Editing a minibinder against cytochrome b562

The starting design was a helical minibinder of 94 residues with no reliably defined position on its target, cytochrome b562 from Acinetobacter. Every structure and outcome here was computed, and none was measured.

Target sequence: MKKLIISLLISGAAILTQNTMAADLDTDMWALAKNYKAFHKSENTSDALKSLDAMKFAANDAKQSVPNKLKSLAKDDVQVVGYQAGLDALIAEIDKTATLVQANQLDQAKNEAKNLLTIRDENHKKFK

Starting design: SSDSLEKAIELLFEIFMLFMKLSKLEKDTPEYFEVIVEILEKMLDAAMDLMIADDDEDEEDEEEDDEKLSELYKQASGMRSSYEEKLAEAKAKQ

Each candidate was made from, and compared with, the best design so far, called the incumbent.

The first candidate combined L50Y, D55E and Y73S, and was predicted to bind more weakly than the incumbent. It exchanged a leucine for a bulkier aromatic in helix 2, lengthened a loop acid and removed a ring from helix 3. Neither design had a dependable placement, so contacts could not explain the decline.

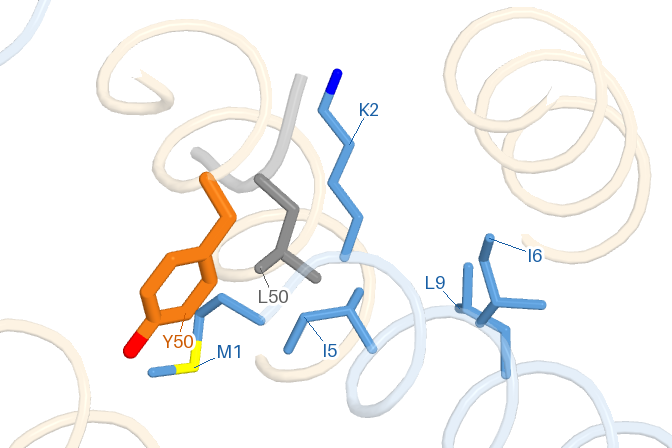
L50Y near target Met1, Lys2, Ile5, Ile6 and Leu9, with the old side chain gray, the new one orange and target residues blue. Each close-up shows one of several predicted models, with close polar atoms joined by dashes; the discussion ignores those that don't recur across predictions.

The L50Q and S70V variant was expected to bind less strongly. Helix 2 gained a polar amide and helix 3 lost a hydroxyl, with docking still uncertain. Both replacements of binder Leu50 had fared poorly, though neither was tested alone.

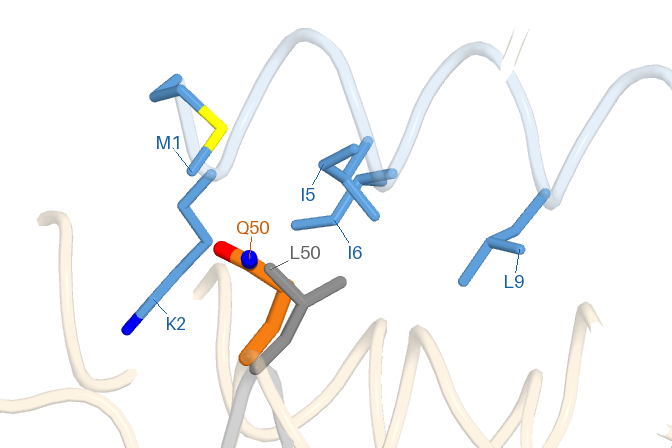
L50Q beside target Lys2, Ile5, Ile6 and Leu9.

For A46D, R80Y and S82G, the predicted outcome was a loss of affinity. No clear binding mode emerged. The new charge in helix 2, the lost charge in helix 3 or the helix-weakening glycine might each have contributed.

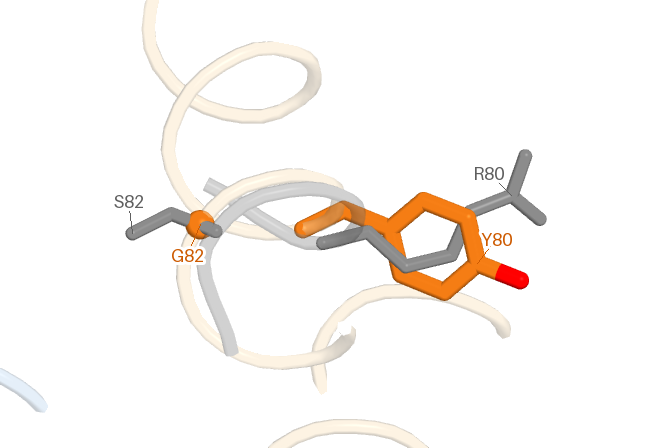
R80Y and S82G, with the old binder superimposed on the new pose and no target residue near enough to draw.

With D61E and E63A in helix 3, the computed verdict was neutral. Binder contacts could now be read: Glu61 rested against target Lys3, while Ala63 found no lasting partner. The incumbent nevertheless stayed.

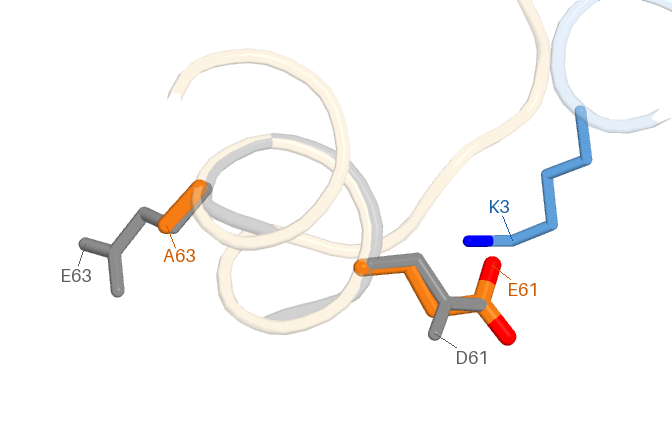
D61E and E63A with target Lys3.

D55E alone made no appreciable difference to predicted complex formation. The loop side chain grew by one methylene and kept its charge, and the binder's placement remained unresolved.

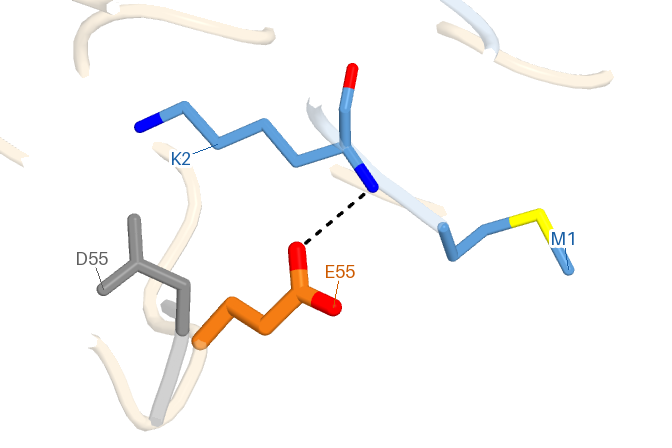
D55E near target Met1 and Lys2.

With D45E and D55N, predicted engagement remained about steady. Binder Glu45 in helix 2 only grazed target His124, and Asn55 in the loop only brushed target Lys2, apparently too lightly to matter.

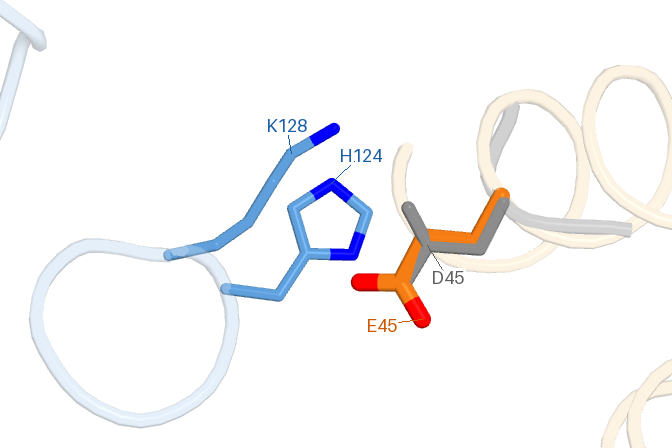
D45E beside target His124 and Lys128.

Set against the incumbent, the L12F, E64G and G78L variant was modelled as the weaker binder. It enlarged a hydrophobic side chain in helix 1 and effectively moved a glycine along helix 3. There were no trustworthy contacts to show why it fell behind.

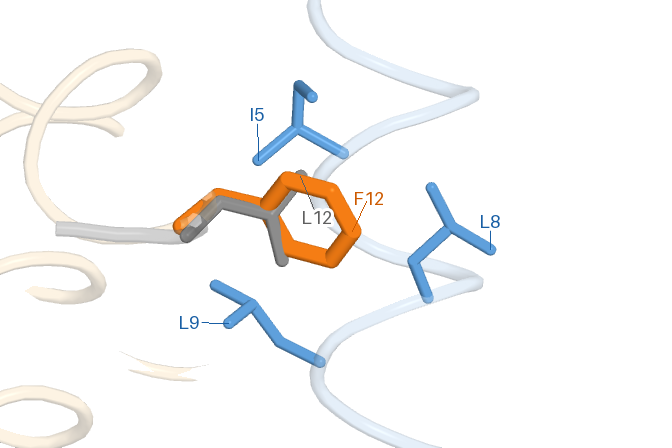
L12F near target Ile5, Leu8 and Leu9.

The F19V and L69F variant was predicted to bind less strongly. Helix 1 lost an aromatic ring and helix 3 gained one, but this purely hydrophobic exchange left the docking unsettled and the result unexplained.

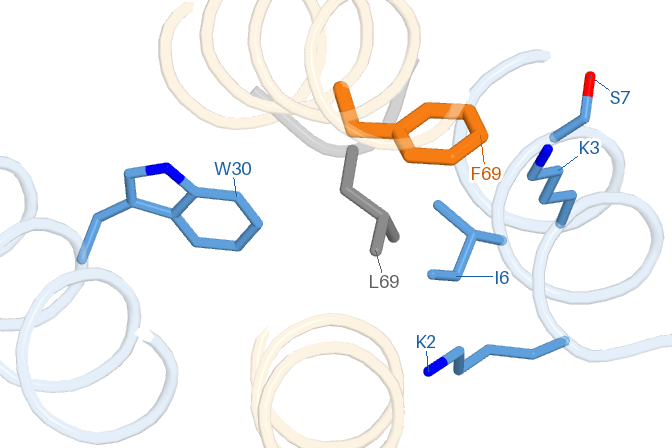
L69F among target Lys2, Lys3, Ile6, Ser7 and Trp30.

For F19H and M48V, the prediction was essentially unchanged affinity. Binder His19 in helix 1 leaned on target Gly12 and hydrogen bonded to its backbone, which phenylalanine's side chain cannot do. Binder Val48 in helix 2 lay against target Trp30 and Ala33. These plausible contacts brought no net advantage.

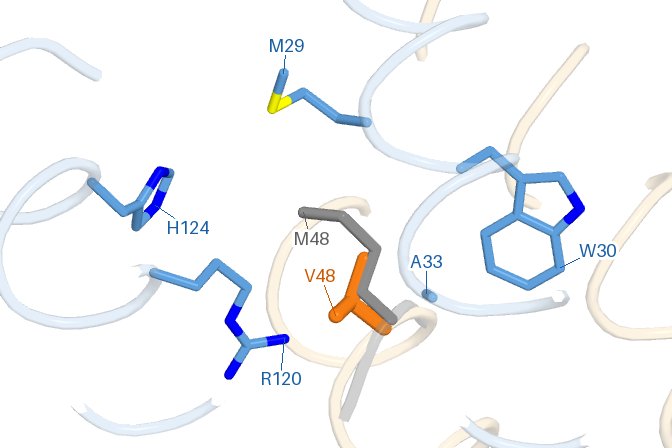
M48V near target Met29, Trp30, Ala33, Arg120 and His124.

On I9M, L12A and E64D, the computed verdict was again neutral. In binder helix 1, Met9 packed against target Met1 and Ile5, while the small Ala12 scarcely reached Ile5. Binder Asp64 in helix 3 just skimmed target Lys3.

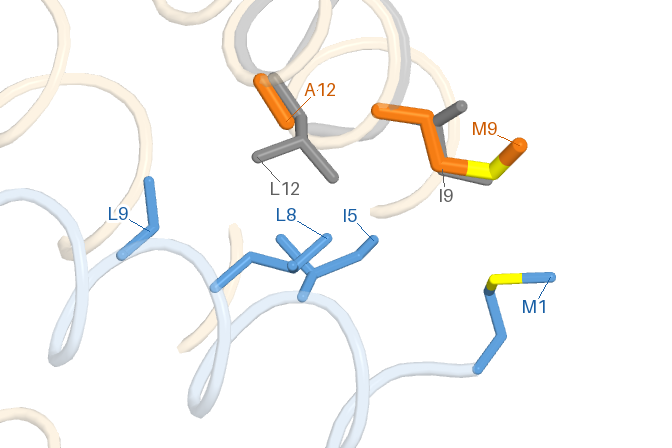
I9M and L12A beside target Met1, Ile5, Leu8 and Leu9.

F19Q and M48E brought a large gain in predicted complex formation, and this candidate became the incumbent. Where the starting design had offered no reliable contacts, binder Gln19 hydrogen bonded to the backbone of target Gly12. Binder Glu48 packed against target Ala33 and formed a salt bridge with Lys128. The His19 and Val48 pair had also reached Gly12 and Ala33 without benefit, which suggested that the added charge mattered, although neither edit was made alone.

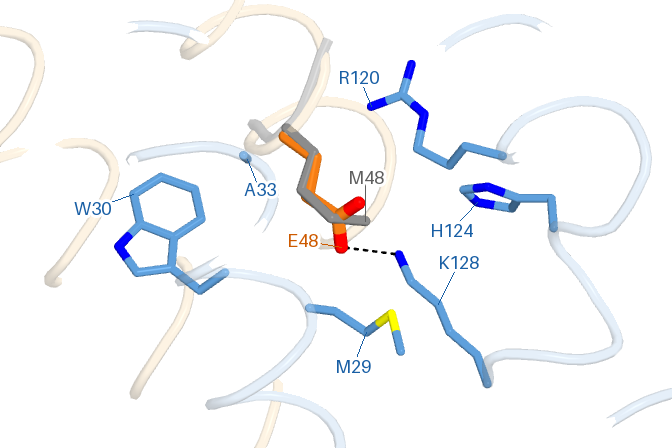
M48E among target Ala33, Arg120, His124 and Lys128.

With D45Q, E48D and S81E, predicted engagement faded sharply. Binder Gln45 kept the packing and hydrogen bond that Asp45 had made with target His124, but lost its salt bridge to Lys128. The shorter binder Asp48 also lost its bridge to Lys128 and only grazed its neighbors. In binder helix 3, Glu81 packed on target Ala23 and hydrogen bonded to Asn68, but approached the like charge of Asp26. Lost ion pairs and new repulsion plausibly shared the blame.

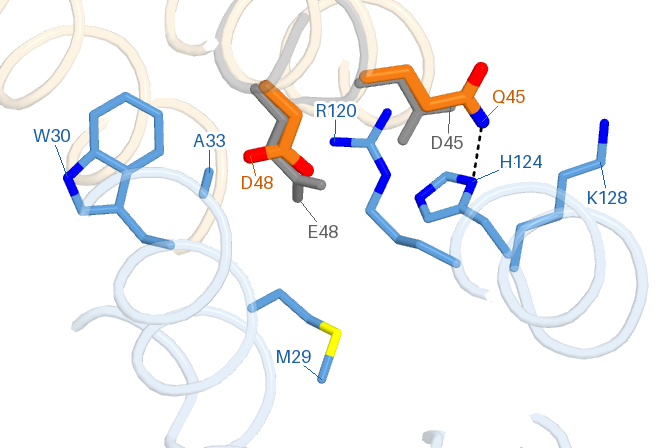
E48D and D45Q near target Ala33, Arg120, His124 and Lys128.

Compared with the incumbent, the E48K variant was predicted to bind more weakly. Binder Lys48 packed more widely, across target Met29, Trp30 and Ala33, but could not pair with Lys128. Elsewhere, binder Leu72 and Gln75 left target Leu16 as binder Leu40 met it. This single edit suggested that extra packing could not replace a long acidic side chain beside a basic patch.

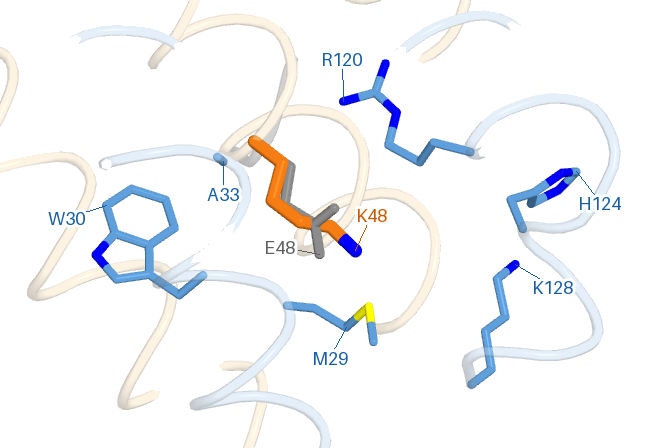
E48K among target Met29, Trp30, Ala33, Arg120 and Lys128.

The G78A and R80K variant was expected to bind less strongly. In binder helix 3, Gly78 had skimmed the target loop from Thr20 to Ala22, whereas Ala78 packed against Thr20 and made a backbone hydrogen bond to it. Binder Lys80 preserved arginine's salt bridge to target Asp26. The cost may have arisen farther away, where, despite other new contacts, binder Asp45 lost its hold on target His124 and binder Leu5 left target Ile5.

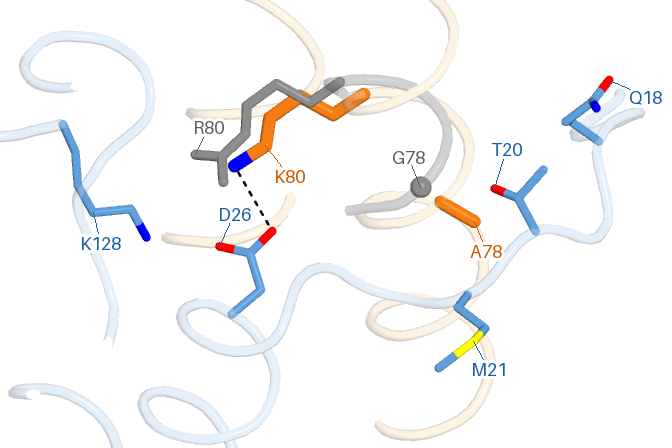
G78A and R80K near target Gln18, Thr20, Met21 and Asp26.

For S81T, the predicted outcome was a gain of affinity, and the edit was carried forward. In binder helix 3, Ser81 had lightly touched target Ala23 and Asn68, and Thr81 brushed only Ala23. Threonine added a methyl group without glutamate's charge, but the contacts did not account for the improvement.

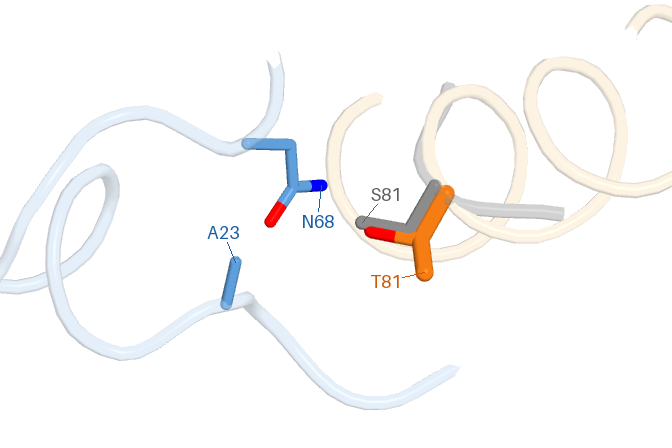
S81T beside target Ala23 and Asn68.

On K7E and D55E, the computed verdict was unfavorable. Binder Lys7 in helix 1 had formed a salt bridge with target Asp121 despite lying near Arg120, whereas Glu7 set a like charge against Asp121. Binder Glu55 stayed packed on target Lys2 and added a hydrogen bond to its backbone, while binder Asp45 lost its hydrogen bond to target His124. The charge reversal was the likelier cause, since D55E alone had been neutral, albeit in the starting design.

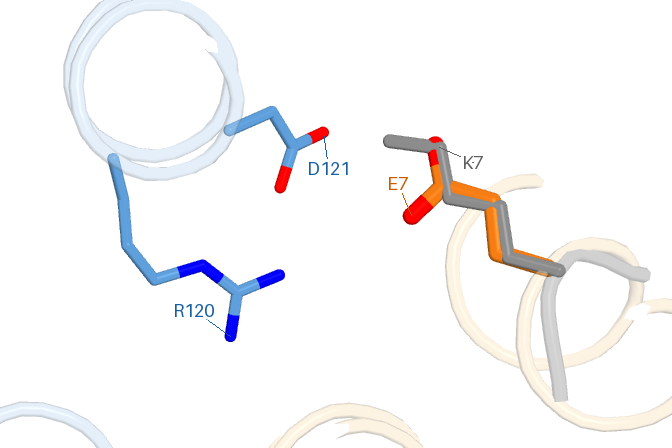
K7E beside target Arg120 and Asp121.

S2N, M51L and M79Q improved predicted complex formation and were kept. Binder position 2 had no steady partner before or after. In binder helix 2, Leu51 retained methionine's packing on target Trp30, Ala33, Lys34 and Lys37 with a less flexible side chain. In binder helix 3, Gln79 stayed against target Leu16 and traded contact with Ile15 for a hydrogen bond to Thr17. Either change could have helped, but their shares were unknown.

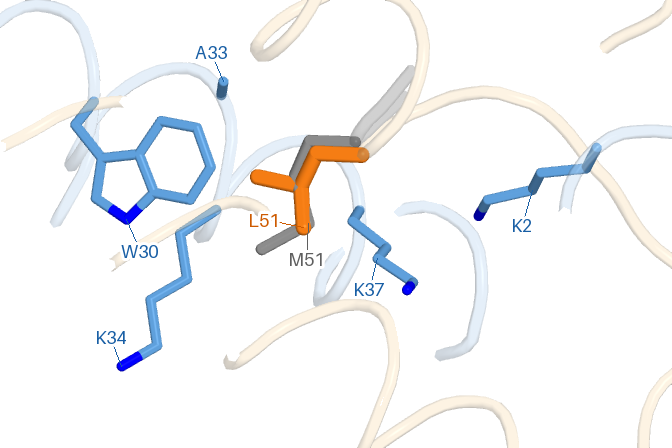
M51L among target Trp30, Ala33, Lys34 and Lys37.

That candidate was the best overall, carrying S2N, F19Q, M48E, M51L, M79Q and S81T. It had a confidently modelled interface and was predicted to bind far better than the start.

Final design: SNDSLEKAIELLFEIFMLQMKLSKLEKDTPEYFEVIVEILEKMLDAAEDLLIADDDEDEEDEEEDDEKLSELYKQASGQRTSYEEKLAEAKAKQ

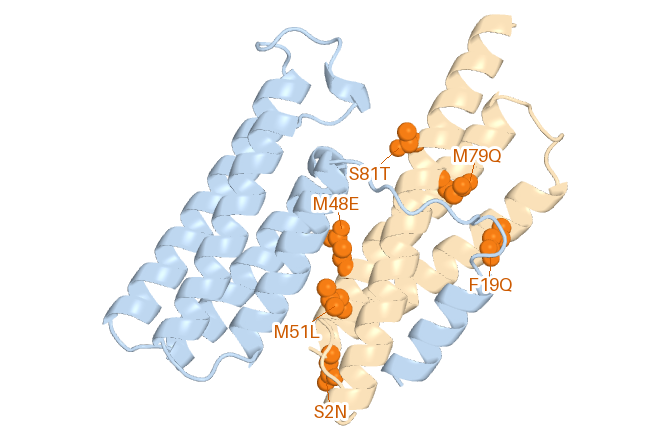
The final complex, with the target pale blue, the binder pale orange and side chains that differ from the start as orange spheres.

The predictions favored a hydrophobic center bordered by matched charges. In the final model, binder Ile9, Leu12, Ala46, Leu50, Leu69 and Leu72 covered the target's nonpolar stretch from Ile5 to Leu9. Binder Leu51, Ile52 and Tyr73 lay along the target helix bearing Trp30 and Ala33. Neutral amides suited binder positions 19 and 79, hydrogen bonding to the backbone of target Gly12 and to Thr17.

The best-supported preference was for glutamate at binder position 48, which finally paired with target Arg120, as did binder Asp49. Binder Asp45 held target His124 and Lys128, and binder Glu62 and Asp66 met target Lys37. Positive side chains suited binder positions 7 and 80, opposite target Asp121 and Asp26, and threonine was preferred at 81. The predictions argued against lysine at binder position 48 and, less directly because the edits came in groups, against shortening that acid, neutralizing Asp45, replacing Leu50 or placing acids at 7 and 81.